Biochemist: What are the two sequences?

Structural biologist: The target is a DUF4219 domain-containing protein from Ophiocordyceps polyrhachis-furcata BCC 54312, possibly a single domain of it: MGRDFEVSREKYSFAKLSGSGNYTHWALRMDSLLIREKLQGALGSIAHNKSEDALALIRLQLEDGPLTQIMHLRSAKEAWDKLKDLYNPGYAL

The starting binder is a nanobody: QVQLQESGGGLVQAGGSLRLSCAASGNISKNNVMGWYRQAPGKEREFVASIRTDGRAFYADSVKGRFTISRDNAKNTVYLQMNSLKPEDTAVYYCAVEDPDDDDPSRTLQYWGQGTQVTVSS

In silico complex, binder last:
Amino acid sequence: MGRDFEVSREKYSFAKLSGSGNYTHWALRMDSLLIREKLQGALGSIAHNKSEDALALIRLQLEDGPLTQIMHLRSAKEAWDKLKDLYNPGYAL
Amino acid sequence: QVQLQESGGGLVQAGGSLRLSCAASGNISKNNVMGWYRQAPGKEREFVASIRTDGRAFYADSVKGRFTISRDNAKNTVYLQMNSLKPEDTAVYYCAVEDPDDDDPSRTLQYWGQGTQVTVSS
């Protein structure tokens, strides 16, 4: 059970966003997951037809702190942009 | 207040090309998104492509490789180059701008153009 669970987790998961310390690597992996699921286009518009699916995947990859910061946003684009604004130390302006 | 004016639509044979333009006037932020949506009769409006002020572009899967979005930030104008057009691309194409709300930057204001018809004949 635990060994199978750990293998499954490694195959389909990566460390959840916990803060600025892991944002850069988290964002690269999250972007890659969205590409693999054909959802990356949802980051381009609040009105994208697959925004809800992309938002659901983003939420699943957040620790409770980052999740709390975006839990009221209704689009993947808004959530993605807010997470970048909050946690990307190189993002200023 | 943001106003949008699309141009460049028309009738074209399958396999042909069209270039759409949309100029935005009024006050928009430096961190906006310009893009294109389309709506065929009896269907939902669907995302086609968008481009951020830094040049990062996004596409619907159905248009990747055939359509190219670009923008001129000095003119607040977005372009859509549509190549290898198919009858399925027939729709009214709408320009849109997504601009952060000055009072709450987590929220997005969205402005729409009047639309331009693109018709692709067999």

Numbering runs sequentially along each chain, with no antibody scheme. Every structure and binding effect here is computed, not measured.

Biochemist: Where does the nanobody sit?

Structural biologist: Mainly across the target's stretch from Gly41 to Asn49, where a helix runs into a loop, and against a charged helix bearing Lys77, Asp81 and Lys82. It uses all three CDR loops, plus framework residues Tyr37 and Phe47.

Biochemist: What does N31P+S50R do?

Structural biologist: It is predicted to diminish binding. Asn31 in CDR1 has no steady contact, while Ser50 in CDR2 hydrogen-bonds to the backbone of target Gly44. The candidate has no reliable placement. Arginine may crowd that spot, but proline could also distort CDR1.

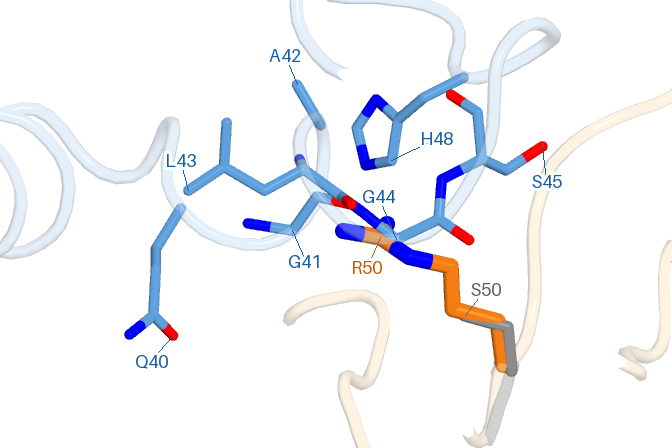
S50R overlaid on the earlier pose near target Leu43, Gly44 and Ser45, with the old side chain gray, the new one orange and target residues blue. Throughout, dashed lines are the polar contacts of just the one model drawn; the text goes by what most predictions agree on, which may be fewer bonds.

Biochemist: And S50G+F58L, both in CDR2?

Structural biologist: That comes out behind the start in the prediction, with an uncertain pose. Glycine removes Ser50's hydroxyl, and leucine replaces a ring resting on target Gly41, Leu43 and Gly44. Either loss could matter.

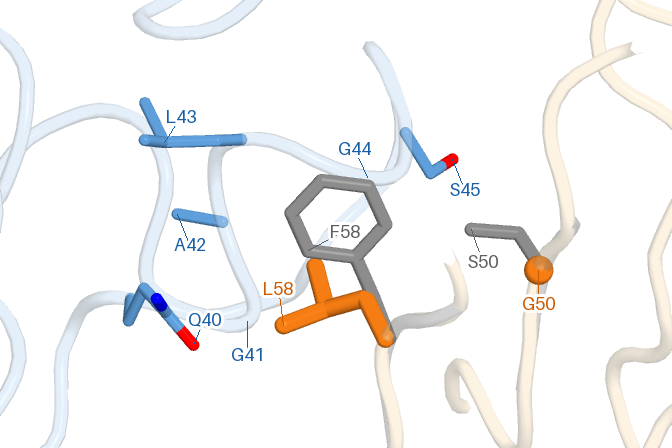
S50G+F58L overlaid on the earlier pose near target Gly41, Leu43 and Gly44.

Biochemist: What about E98W+S106G in CDR3?

Structural biologist: The pair is computed to be unfavorable. Glu98 hydrogen-bonds to target Ser45 and the Ile46 backbone and forms a salt bridge with Lys77, while Ser106 bonds to target Lys82. Both polar groups go, and no dependable pose emerges.

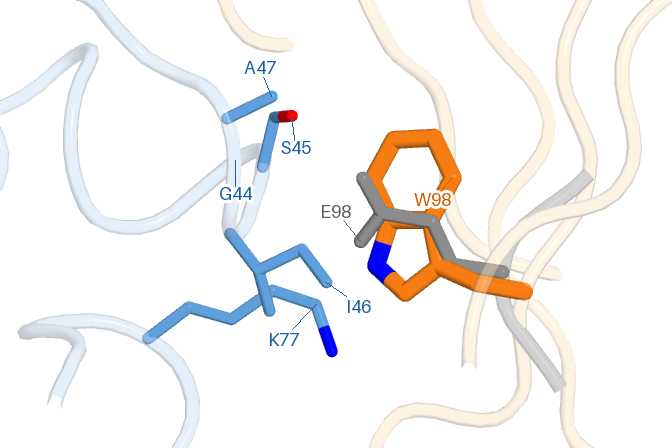
E98W overlaid on the earlier pose near target Ser45, Ile46 and Lys77.

Biochemist: How does Q110L fare?

Structural biologist: It is expected to enhance affinity and becomes the best design so far. Both side chains lie against target Ile46, whose hydrocarbon surface plausibly suits leucine better. Binder Arg107 and Trp112 gain contacts with target His72 and Ala47, respectively, although binder Arg56 and Glu98 lose salt bridges in this model.

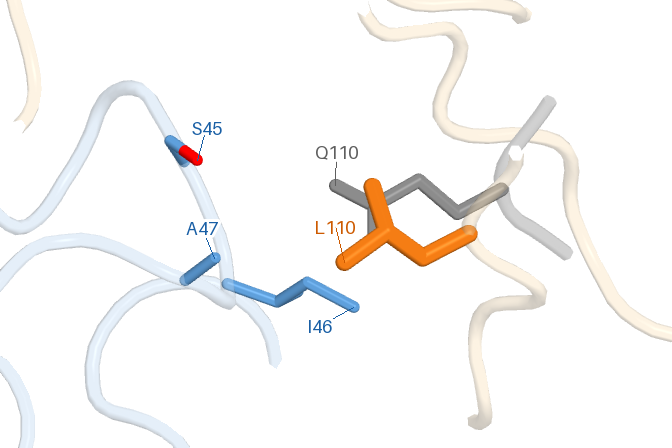
Q110L beside target Ile46 and Ala47.

Biochemist: What happens with S29G+N31R in CDR1?

Structural biologist: This is predicted to boost binding, so both are kept. Position 29 makes no steady contact before or after, but Arg31 forms a salt bridge with target Asp85 that asparagine could not. That may explain the gain, though the substitutions aren't separated and some CDR3 hydrogen bonds disappear.

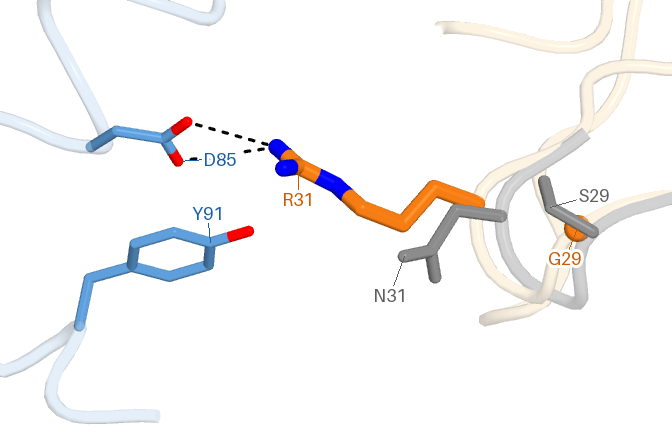
S29G+N31R with target Asp85 and Tyr91.

Biochemist: And V33S, in the same loop?

Structural biologist: It comes out ahead in the prediction and is carried forward. Valine and serine both only graze target Gly44 and Lys77. Binder Tyr37 gains contacts with target Ser45 and His48, and binder Phe47 with target Gly44, while bonds to target Asn49 go. Perhaps the smaller residue lets the framework settle differently.

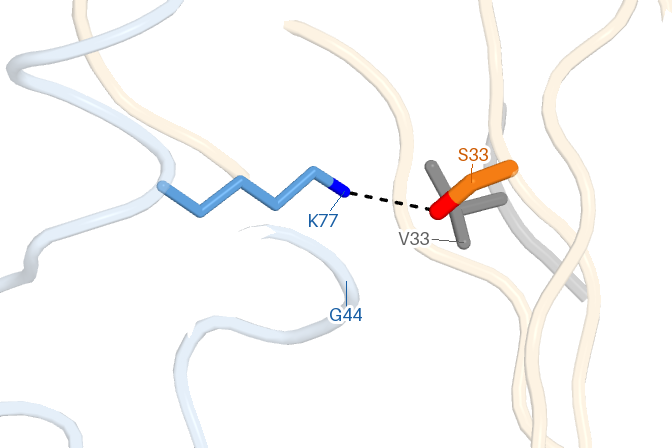
V33S beside target Gly44 and Lys77.

Biochemist: What about S33E?

Structural biologist: It is computed to be strongly unfavorable, and the pose becomes uncertain. Glutamate might seem a match for target Lys77, but it may be too large here, and it adds negative charge near binder Glu98.

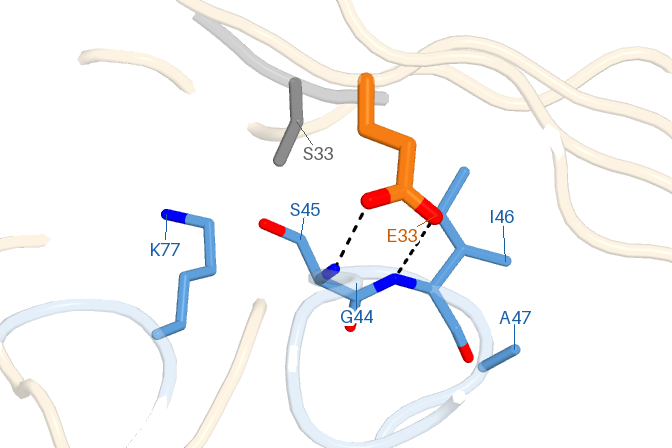
S33E near target Gly44, Ser45 and Lys77.

Biochemist: What does F58G do?

Structural biologist: Affinity is expected to fall sharply. In the best design so far, Phe58 covers target Gln40, Leu43 and Gly44. Without it, no convincing complex is predicted, suggesting that this packing helps anchor the nanobody.

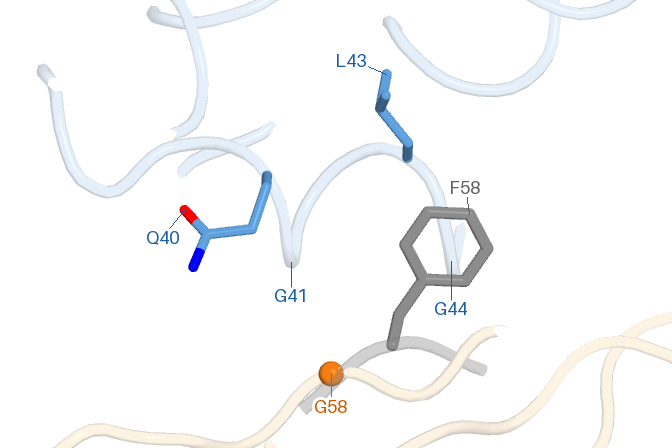
F58G beside target Gln40, Leu43 and Gly44.

Biochemist: And E98S+R107E in CDR3?

Structural biologist: That comes out far behind in the prediction, without a trustworthy pose. Arg107 merely brushes target His72, Leu73 and Glu78, whereas Glu98 holds its hydrogen bonds and, again, the bridge to target Lys77. Serine is probably too short to replace it, though Glu107 might also repel target Glu78.

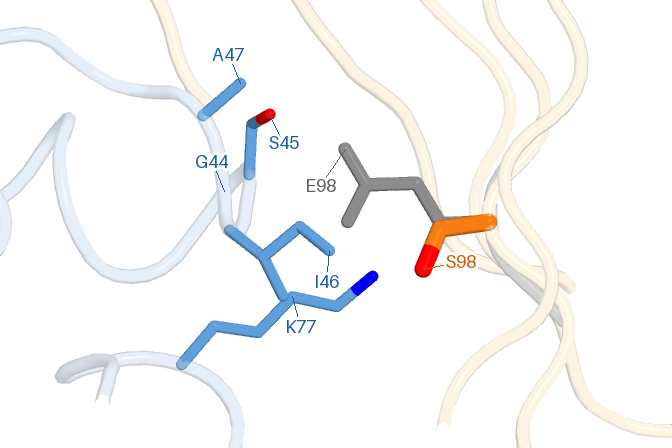
E98S overlaid on the earlier pose near target Ser45, Ile46 and Lys77.

Biochemist: How does S33I compare?

Structural biologist: It is predicted to diminish binding greatly. Isoleucine presses on target Lys77, but the framework contacts that arrived with Ser33 vanish. Its bulk may hold the surfaces apart.

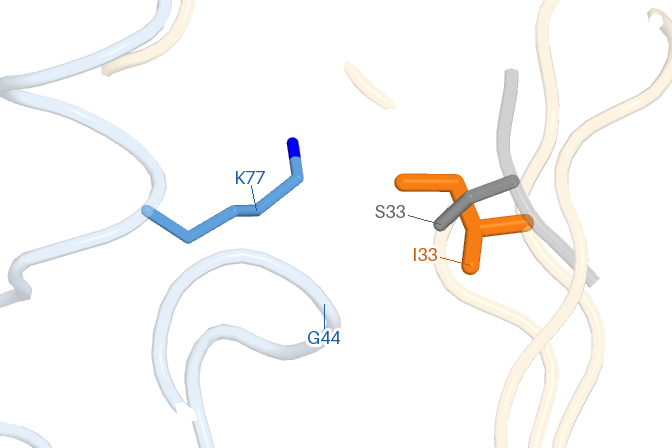
S33I beside target Gly44 and Lys77.

Biochemist: And S33Q?

Structural biologist: Glutamine is computed to be highly unfavorable too. It contacts target Gly44 and Lys77 more fully than serine and hydrogen-bonds to the Gly44 backbone, so the contacts don't explain the result. Still, every larger residue tried here trails serine, which points to limited room.

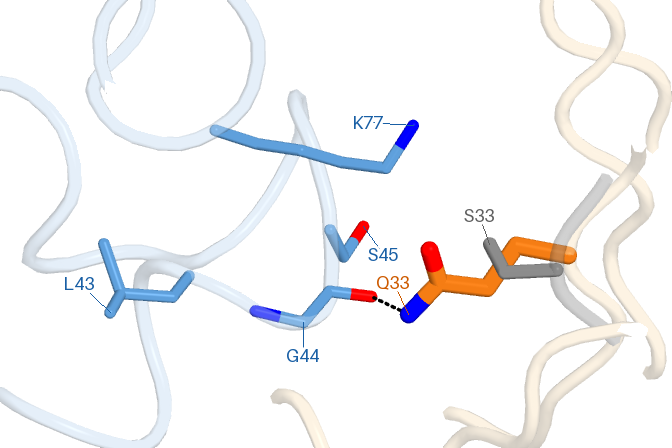
S33Q near target Leu43, Gly44 and Lys77.

Biochemist: What about S50D?

Structural biologist: It is expected to reduce affinity severely, leaving the placement unresolved. Ser50's hydroxyl can donate a hydrogen bond to the backbone carbonyl of target Gly44. Charged aspartate cannot, and would probably be costly to bury there.

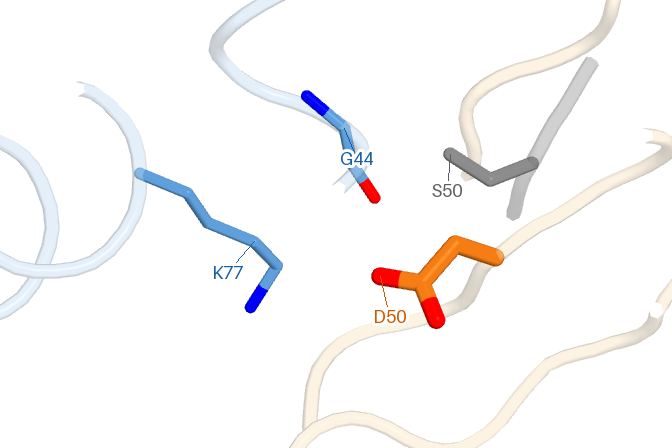
S50D with target Gly44 and Lys77.

Biochemist: What comes of P105Y+L109K in CDR3?

Structural biologist: It is predicted to boost binding and becomes the best design so far. Neither original residue has a steady contact, nor does Lys109. Tyr105, however, lies along target Glu78, Asp81, Lys82 and Asp85, hydrogen-bonding to the last. Binder Asp54 and Arg56 gain salt bridges to target Lys84 and Asp81, respectively, while binder Ser106 loses its contacts. Tyrosine looks the likelier contributor, but this pair alone can't establish that.

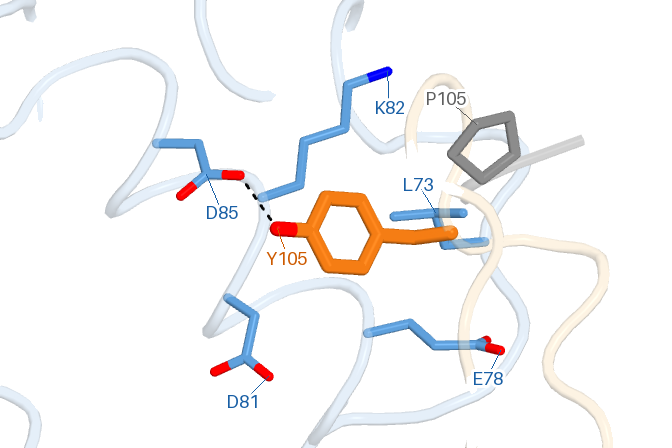
P105Y near target Glu78, Asp81, Lys82 and Asp85, with the old binder overlaid on the new pose.

Biochemist: And L110D?

Structural biologist: That is computed to be very unfavorable, with no well-defined pose. Leu110 now only skims target Ile46 and Ala47, but this nonpolar patch presumably offers a carboxylate nothing in return for shedding water.

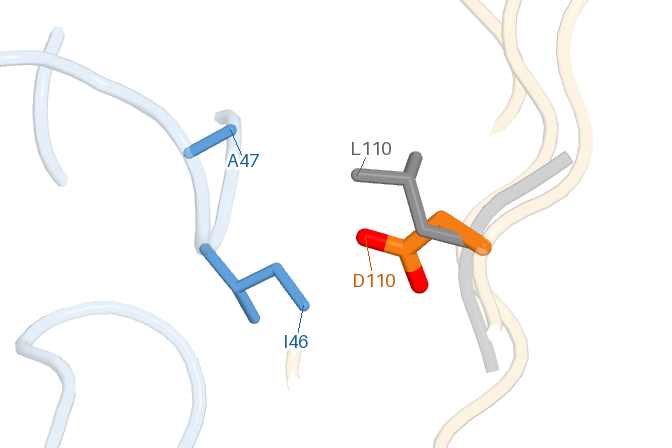
L110D overlaid on the earlier pose beside target Ile46 and Ala47.

Biochemist: What does D104S do?

Structural biologist: Predicted binding is essentially unchanged, so Asp104 stays. Its hydrogen bond to target His72 goes, and serine only brushes target Leu73 and Lys82. A new backbone bond from binder Asp103 to target Lys82 may compensate.

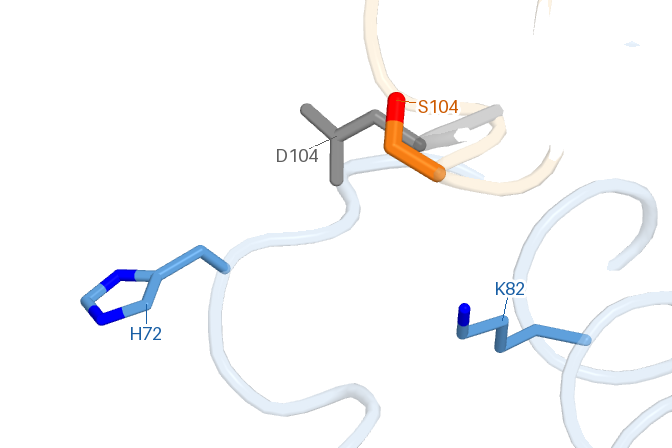
D104S with target His72 and Lys82.

Biochemist: What about Y105P, with Lys109 still in place?

Structural biologist: It comes out behind in the prediction. Proline makes no steady contact, and binder Arg56 loses its bridge to target Asp81, although binder Ser106 regains its contacts. This isolates position 105 and supports a contribution from tyrosine.

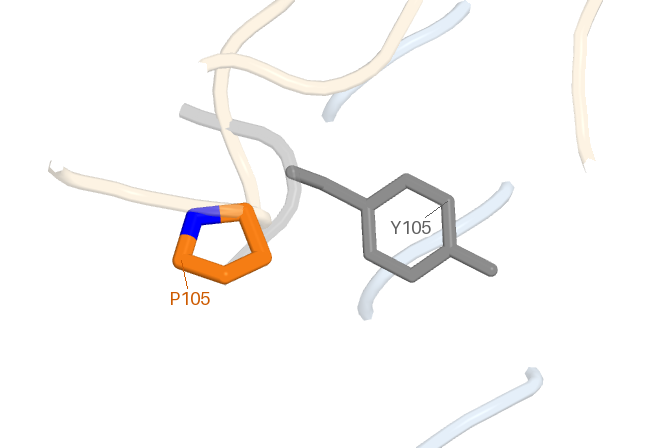
Y105P with the old binder overlaid on the new pose and no target residue near enough to draw.

Biochemist: And Y105F+L110R?

Structural biologist: The combination is expected to reduce affinity. Phe105 keeps the ring's packing but lacks the hydroxyl that bonds to target Asp85. Arg110 leans more on target Ile46 and Ala47 than leucine does, yet brings charge to a nonpolar patch. Either could be responsible.

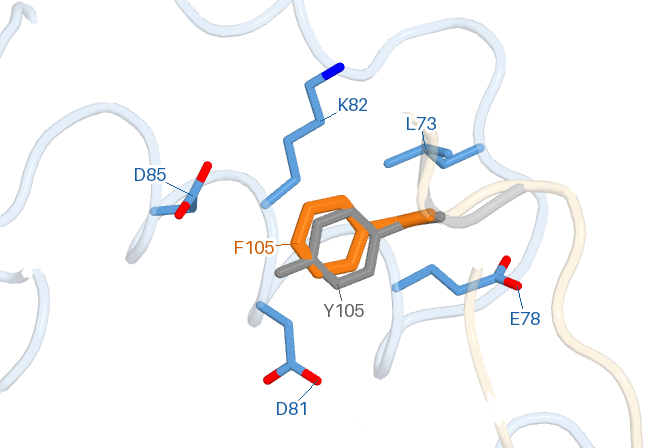
Y105F beside target Glu78, Asp81, Lys82 and Asp85.

Biochemist: How does E98D+D104R fare?

Structural biologist: It is predicted to diminish binding substantially. The shorter Asp98 keeps its packing and its bond to the backbone of target Ile46, but loses the Ser45 hydrogen bond and Lys77 salt bridge. Arg104 gives up the bond to target His72 and puts positive charge near Lys82. Both changes plausibly hurt.

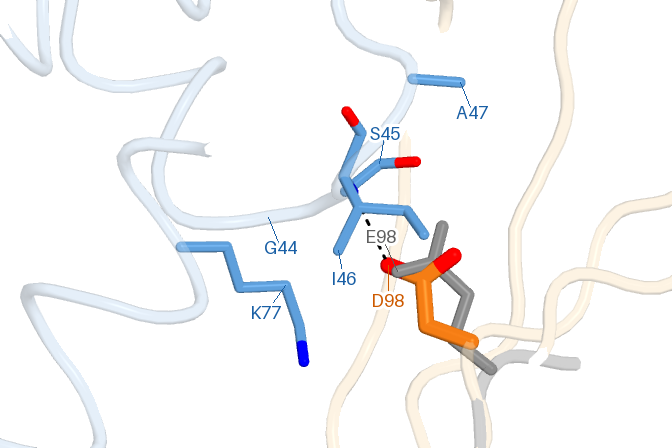
E98D near target Ser45, Ile46 and Lys77.

Biochemist: Which design is best overall?

Structural biologist: The one carrying S29G+N31R+V33S+P105Y+L109K+Q110L. It comes out far ahead of the start in the prediction, with a confidently modelled interface. Its sequence is: QVQLQESGGGLVQAGGSLRLSCAASGNIGKRNSMGWYRQAPGKEREFVASIRTDGRAFYADSVKGRFTISRDNAKNTVYLQMNSLKPEDTAVYYCAVEDPDDDDYSRTKLYWGQGTQVTVSS

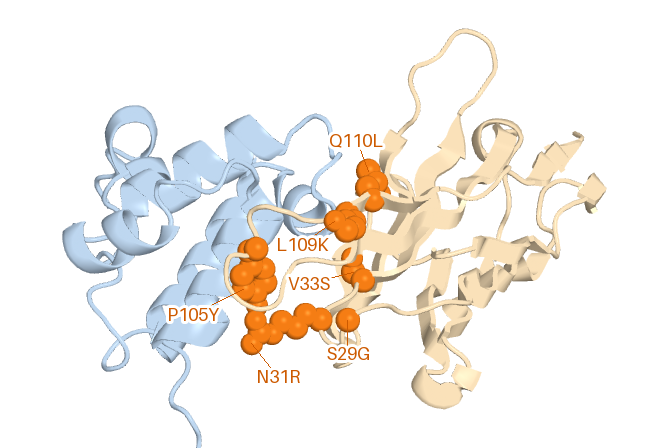
The whole final complex, with the target pale blue, the binder pale orange and side chains that differ from the start as orange spheres.

Biochemist: So what does this target want from a binder?

Structural biologist: Around target Gly44, the predictions favor a close fit: small serines at binder positions 33 and 50, with Phe58's ring alongside. Glu98 has the length and charge to link target Ser45, Ile46 and Lys77, although it is only ever replaced as part of a pair. Binder Tyr37, Phe47 and Arg52 also carry the modelled interface, but are never varied.

Along the charged helix, the predictions favor Tyr105, offering a ring for packing and a hydroxyl for target Asp85, and possibly Arg31, which pairs with the same aspartate. Beside target Ile46, they prefer nonpolar leucine at binder position 110, while position 104 tolerates serine.

They argue against larger side chains at binder position 33, aspartate at 50 or 110, and stripping the ring from 58 or 105. An extra contact, as Gln33 shows, does not by itself mean better predicted binding.